A binder for this site on Herbaspirillum flagellar protein FlhE faces a mixed chemical problem. The surface combines strands with exposed backbone groups, charged side chains that are costly to bury without partners, and a nonpolar helical stretch, and a 63-residue minibinder has to accommodate them on one small fold.

Target sequence: MRTALVATLGVALASAVSAQTRVDRTLSVPATGAPAIVSPHAAAVTPPPQSTAPAPPVPRGPSGSYAADAMGATILAKNADYETTFSIGTPVPPGASISNVSWRYGLSEKPVGFEAVLCWNNRQRCWNVTNNASGSTGAFNGKDAAQPFTLHYRVKGGGQLGPPARGEMNQVIVTYQLPG

Starting binder sequence: DEVKVRISIYEFPGFSLLEFEVKEGGKWKQKDRINLNSDDFEEEVEEFFEENPNFAELFKKFQ

Co-folded model of the target and the binder:
């Protein structure tokens, strides 16, 4: 039943808003330069294989990618969602799963209080890109590559922005792996 | 060493995100953000906890 999870999460969220989690109650997780942020099982696939066996075939199907370009929104008002939708112009085979997402966005000038999130599948999962106008992330890996991305700008505050912040041409590149 | 983790809410106009962060080098780094208002929220959170048991343990401490 999802009701119990939602009710419990509501209580925890109220606590999280008012207080940060205390340092000493965090579970021990190795902090050896590679925090537990890596993609699941990427290390099991990525570590260079020892050359003791014939070149192993990739058991999964081939990889693919798409690039989507979209003109970025011009920000006129504070406290509003300025959304850019990246339309998928090349068919993505059913069952393809994301293996990397790269982005680039630009504005004439980032206003004070500017924030940006790159979201998958009608904002179900998002990545904060406020401080990185370009980059890549594995945070969407394993998700359906046929679902589109949106980029959302906001400026904290109220009223109109002094000078508008003019969006530039933005791009997302989604790399995916076909089902094997 | 202990690795500190945090769960918090990020309010965006028109939707809210449940944020999962890890403290690294004195700064909080993002791990994931899941839309609280999504019909798939519960499924996405369950998947995230399966992949990230340290956050699942923290969440249980708030219950």
């Amino acid at each position: 039943m999802r009701t119990a999870l939602v009710a419990t999460l509501g209580v925890a969220l109220a606590s999280a808003v008012s207080a940060q989690t205390r340092v000493d109650r965090t579970l021990s997780v190795p902090a050896t330069g590679a925090p537990a942020i890596v993609s699941p099982h990427a290390a099991a696939v990525t570590p260079p294989p020892q050359s003791t066996a014939p070149a192993p075939p990739v058991p999964r199907g081939p990889s693919g990618s798409y690039a989507a370009d979209a003109m970025g929104a011009t920000i006129l008002a504070k406290n509003a969602d300025y959304e850019t939708t990246f339309s998928i112009g090349t068919p993505v085979p059913p069952g393809a799963s994301i293996s990397n997402v790269s982005w680039r966005y630009g504005l004439s000038e980032k206003p004070v209080g500017f924030e940006a999130v790159l979201c998958w599948n009608n904002r179900q999962r998002c990545w904060n890109v406020t401080n990185n106008a370009s980059g890549s992330t594995g945070a969407f890996n394993g998700k359906d590559a046929a679902q589109p991305f949106t980029l959302h700008y906001r400026v904290k505050g109220g009223g109109q922005l002094g000078p508008p912040a003019r969006g530039e041409m933005n791009q997302v590149i989604v790399t995916y792996q076909l089902p094997g | 060493d202990e690795v500190k983790v945090r769960i918090s809410i990020y309010e965006f106009p028109g939707f809210s995100l449940l944020e999962f962060e890890v403290k690294e080098g004195g700064k909080w780094k993002q791990k994931d953000r899941i839309n609280l208002n999504s019909d798939d929220f519960e499924e996405e959170v369950e998947e995230f906890f399966e992949e990230n048991p340290n956050f699942a343990e923290l969440f249980k401490k708030f219950q």

All structures and binding effects described here are model predictions, not experimental findings. Residues of FlhE are marked as the target's; all others, and all mutations, belong to the binder.

Initially, the binder's third strand pairs through R33 and N35 with the backbone of target C126 and Q124. F12 lies against target D81, V117 and H152 to R154, while D32, E44 and E47 form salt bridges in the region of target R125 and K143. Each design is built from, and compared with, the current lead, which is at first this starting sequence.

The P13K variant shows much poorer predicted binding. P13, in the loop after the first strand, rests against target N79, A80 and R154; lysine gives up this packing and makes a backbone hydrogen bond to target D81. A compact, rigid ring probably suits this turn better than a flexible cation near an arginine.

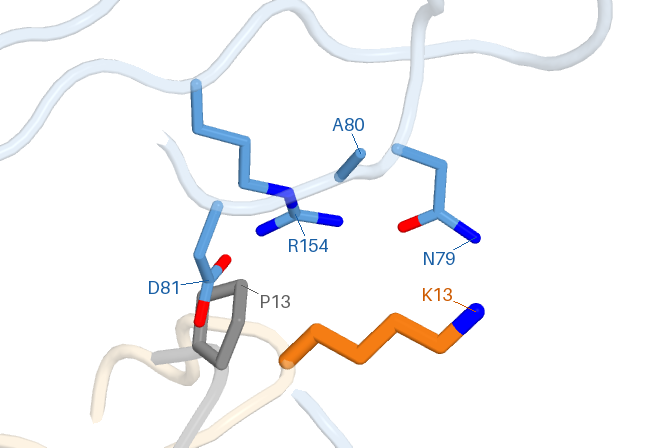
P13K beside target N79, A80, D81 and R154, with the old side chain gray, the new one orange and target residues blue. Each close-up shows one of several predicted models, with close polar atoms joined by dashes; the text goes by what most predictions agree on, which may be fewer bonds.

With P13K and F62M in place, predicted binding falls sharply. K13 again trades the proline's contacts for target D81, and M62, in the second helix, only grazes target L9, V23 and R25. P13K alone is enough for a large loss, so little can be inferred about methionine.

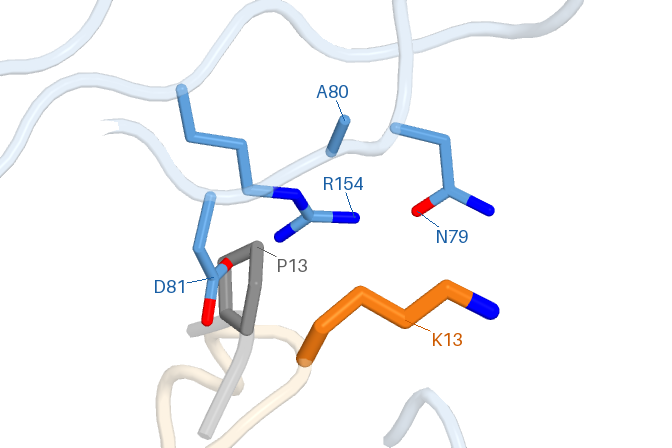
P13K in the double mutant, with target N79, A80, D81 and R154.

When V3T, R6L, Y10R and E42Y enter the binder together, computed affinity falls. On the first strand, R10 replaces the tyrosine's hydrogen bond and packing at target E115 with a salt bridge, but brings positive charge close to target R154. Y42 loses the salt bridge to target R2, and neither T3 nor L6 makes steady contact. The binder shifts, drawing F12 away from target D81 and H152. Charge repulsion may contribute, although no mutation is isolated.

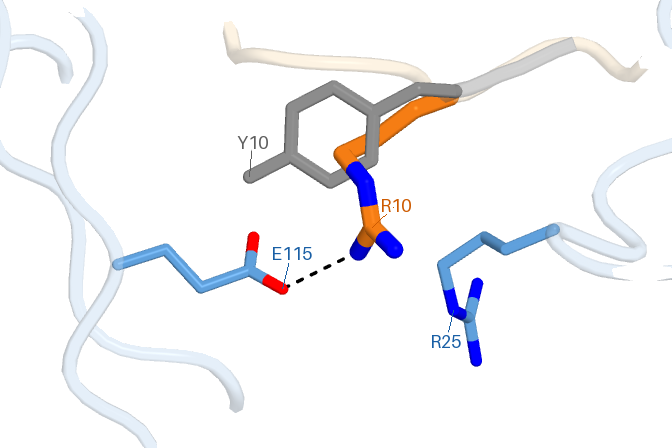
Y10R with target R25 and E115, the old binder superimposed on the new pose.

Engineered into the current lead, E19S is predicted to tighten binding. Neither glutamate nor serine at this second-strand position has a steady target contact. The binder repositions and F59 leaves target L5, but the contacts do not explain the gain. E19S is carried forward.

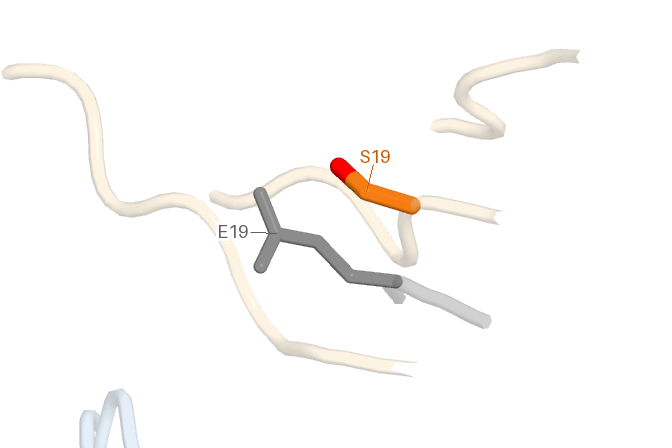
E19S, with no target residue close enough to be drawn.

Under V5Y, the modelled affinity moves downward. V5, on the first strand, only brushes target L27, whereas tyrosine forms a backbone hydrogen bond with it and packs against target V29. These added contacts do not account for a loss; the large ring may fit poorly in the binder's own fold.

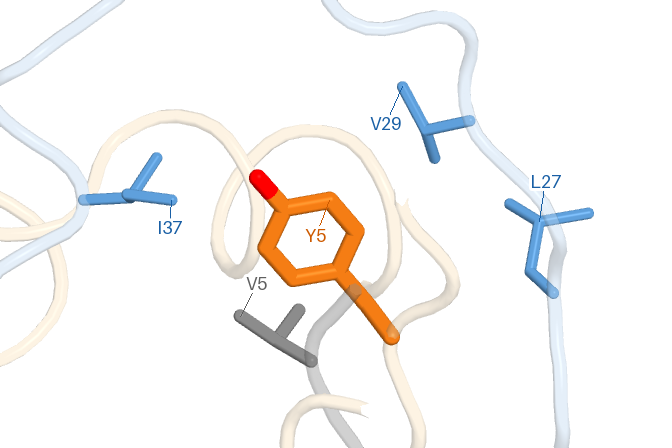
V5Y with target L27, V29 and I37.

Swapping in L17F, R33E, N35Q and D40Q is expected to leave a far weaker binder, and no reliable pose emerges. In the current lead, L17 and R33 lie against target C126, while N35 and D40 hydrogen-bond to target Q124. All four mutations thus fall around the same strand pairing. Backbone bonds can in principle survive substitution, so altered side-chain fit or charge is a plausible cause.

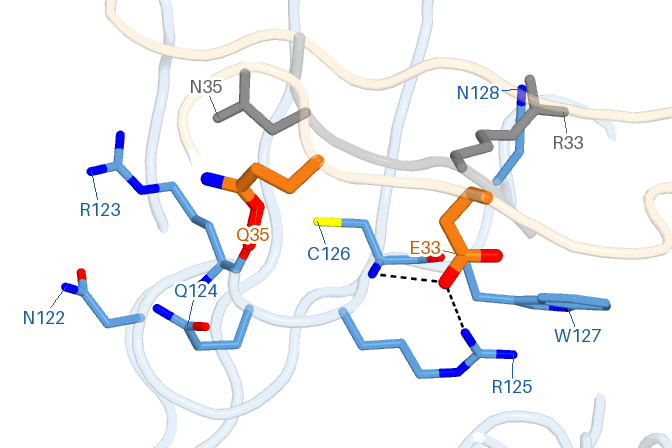
R33E and N35Q beside target N122 through N128.

The E44Q variant shows essentially unchanged predicted binding. This first-helix position loses its salt bridges to target R125 and K143, but keeps its backbone hydrogen bond to that arginine, and the amide adds a hydrogen bond and packing there. A neutral polar group appears sufficient. The current lead retains E44.

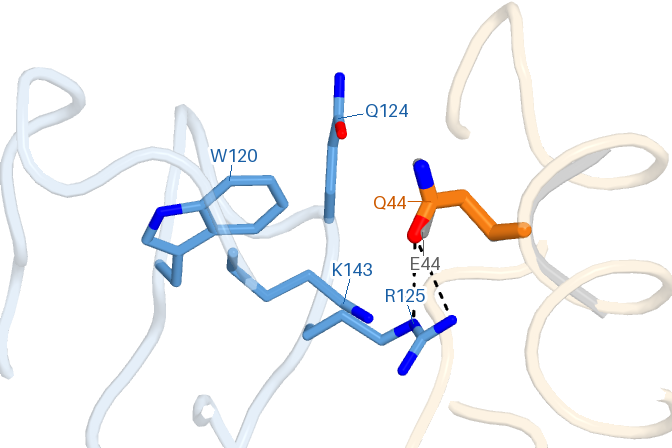
E44Q with target W120, Q124, R125 and K143.

With E2P and F62M in place, predicted binding rises. E2 only skims target P30 and A31, whereas P2 packs against target T26. M62 reaches target V23, where phenylalanine has no steady partner. In the shifted pose, K61 meets target R25, and R6 lies against target R22 despite their like charges. The added packing may explain the gain, which cannot be divided between the mutations. Both are carried forward.

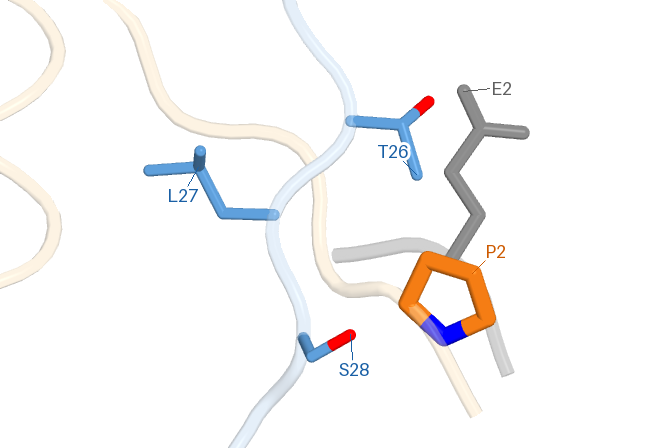
E2P with target T26, L27 and S28, the old binder superimposed on the new pose.

When P2R, V5I, I9V and E51A are introduced together, computed affinity rises. R2 hydrogen-bonds to the backbone of target S28 and packs against target S28 and V29. I5 pairs with the backbone of target L27 and lies against target L27 and V29. V9 gives up the isoleucine's contact with target V17, and position 51 remains away from the target.

As the binder shifts, V3 pairs with target V29, W28 meets target T26, and L58 meets target L27. A further strand pairing thus forms, plausibly helped by removing proline, which lacks a backbone NH, and by isoleucine's preference for strands. No mutation earns individual credit, and all four enter the current lead.

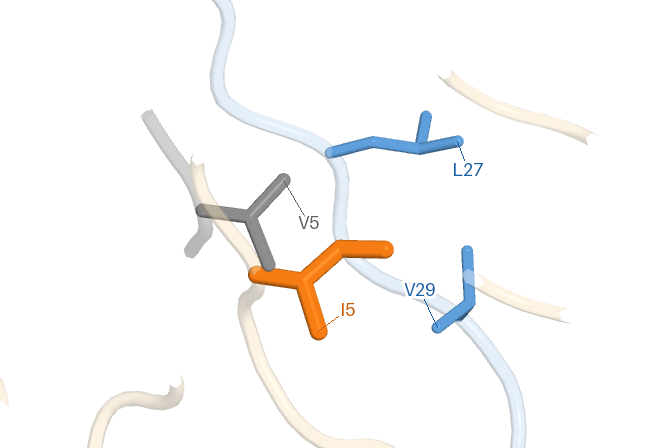
V5I with target L27 and V29.

Engineered into the current lead, I7K, V9W, P13D and R33E are predicted to loosen binding greatly, leaving no trustworthy pose. I7 and V9, which only skirt the target near its V23, become charged and bulky, respectively. The proline against target R154 is removed, and the charge beside target C126 is reversed. P13 substitutions and R33E both occur in earlier large losses, making them suspects without establishing the cause.

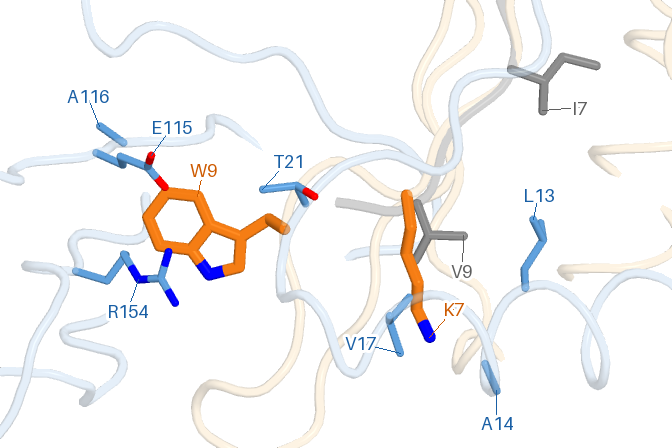
V9W and I7K superimposed on the earlier design's pose, with target L13, A14, V17, T21, E115, A116 and R154.

Under V3I and R33Q, the modelled affinity moves downward. I3 touches target A31 but loses the valine's backbone bond to target V29. Q33 retains both pairing and packing with target C126. The visible change is at position 3, although removing the arginine's charge could matter as well.

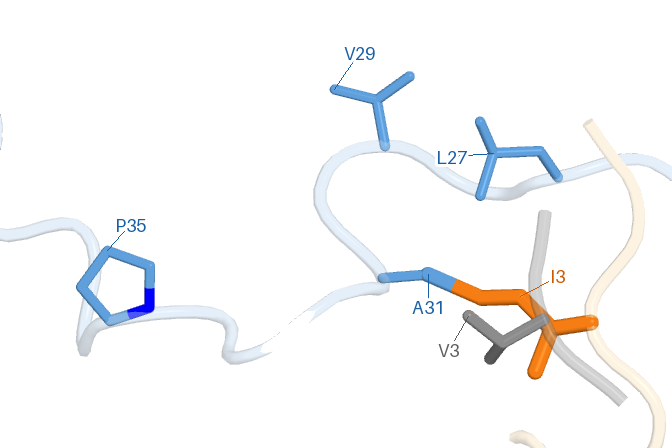
V3I with target L27, V29, A31 and P35.

Swapping in F59H is expected to leave a weaker binder. Histidine in the second helix still packs against target L9, as phenylalanine does, while I5 loses contact with target V29. The smaller, more polar ring is probably a poorer partner for leucine and may also support the binder's core less well.

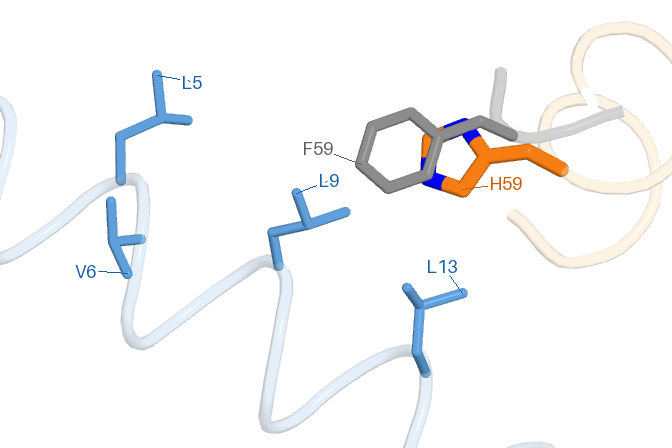
F59H with target L5, V6, L9 and L13.

The K4E and D32E variant shows poorer predicted binding. E32 preserves the salt bridge to target R125, but E4 keeps only target T26 of the lysine's contacts, losing target S28. The binder moves, separating V3 and I5 from target V29 and W28 from target T26. Charge reversal on the first strand is a plausible cause, though the longer acid at position 32 may also displace the binder.

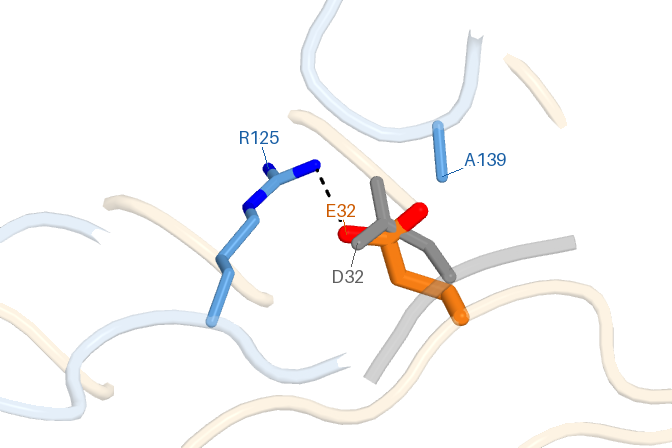
D32E with target R125 and A139.

With D32N, S38T, P53L and F59H in place, predicted binding falls steeply. N32 still lies against target R125 but cannot form the salt bridge, and H59 leaves target L9. T38 and L53 gain packing on target Q124 and V29, respectively, while the shifted pose costs I5 its packing and separates I34 from target R125. The loss exceeds that of F59H alone, so the other mutations probably add to it, perhaps through the missing charge.

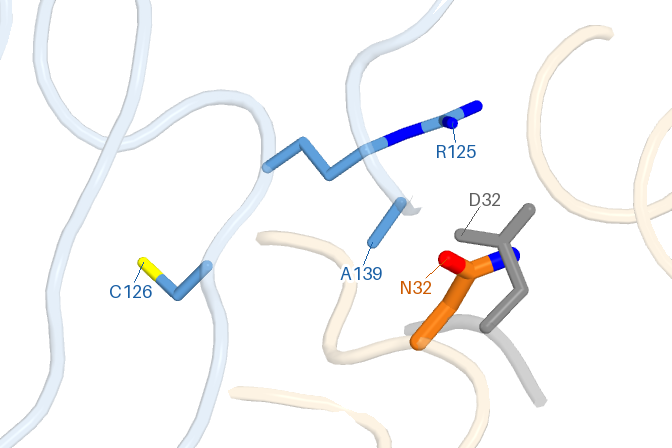
D32N with target R125, C126 and A139.

When V3T alone is introduced, computed affinity roughly holds. Threonine, similar in shape to valine but polar, makes no steady contact. The binder shifts, both V3 and I5 lose their strand-pairing contacts, and Q63 meets target T8. The contacts do not explain this tolerance, which cautions against treating the first-strand pairing as essential. The current lead retains V3.

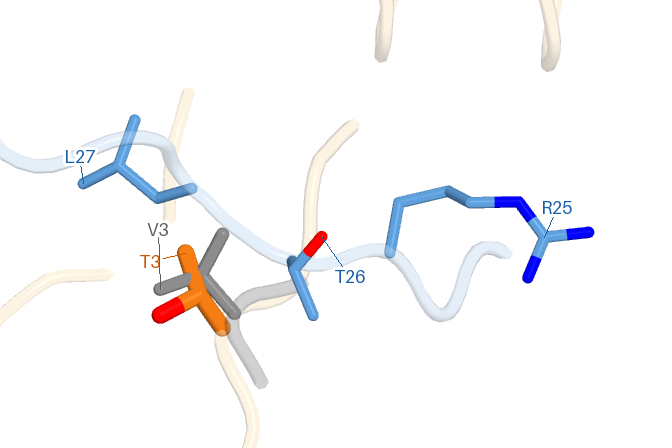
V3T with target R25, T26 and L27, the old binder superimposed on the new pose.

Engineered into the current lead, E44P and F48L are predicted to loosen binding. P44 packs against target R125 but loses the backbone hydrogen bond and both salt bridges, and L48 loses the phenylalanine's slight contact there. E47 also parts from target K143. Since glutamine is tolerated at position 44, lost hydrogen bonding or a disturbed helix is a likelier explanation than its lost charge, though F48L may contribute.

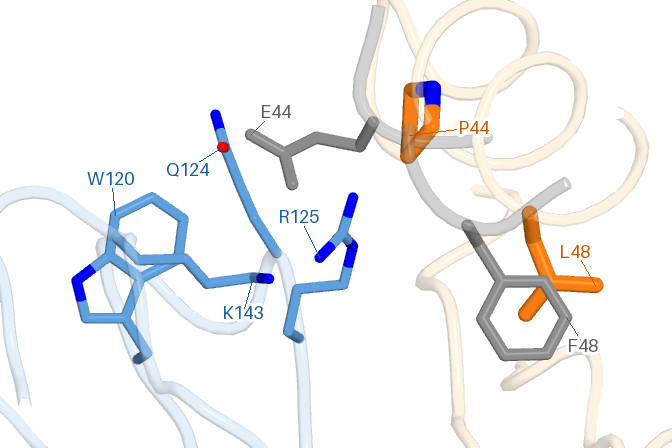
E44P and F48L with target W120, Q124, R125 and K143.

The best design overall carries E2R, V5I, I9V, E19S, E51A and F62M relative to the start. Its predicted binding is far better, and its interface is modelled with confidence.

Final binder sequence: DRVKIRISVYEFPGFSLLSFEVKEGGKWKQKDRINLNSDDFEEEVEEFFEANPNFAELFKKMQ

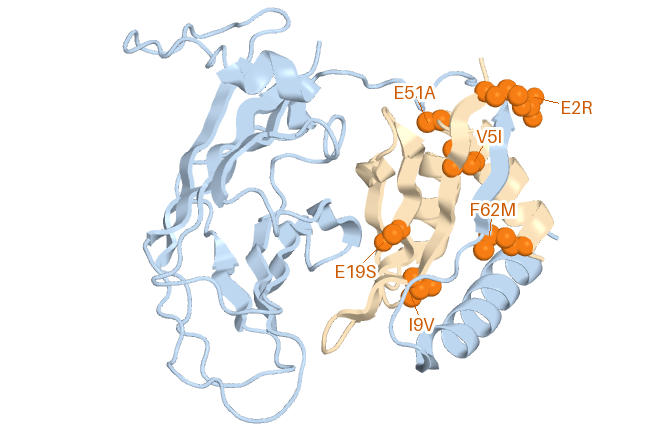
The final complex, with the target pale blue, the binder pale orange and side chains that differ from the start as orange spheres.

For this target, the predictions favor a binder that pairs with the strand at target Q124 to C126, retaining R33 and N35, with L17 and D40 alongside. Near target R125 they favor aspartate at position 32 and a hydrogen-bonding side chain, glutamate or glutamine, at 44. The patch around target E115 and R154 is best served by aromatic Y10 and F12 followed by compact P13, and target L9 by nonpolar F59. Along target T26 to V29, the preferred combination is R2, valine or threonine at 3, K4 and a branched aliphatic I5, with M62 nearby; serine is preferred at 19 for reasons the contacts leave open.

The predictions disfavor lysine at 13, tyrosine at 5 and histidine at 59, each on the evidence of a single mutation. Arginine at 10, glutamate at 4 or 33, asparagine at 32 and proline at 44 are also best avoided, though these appear only in combinations.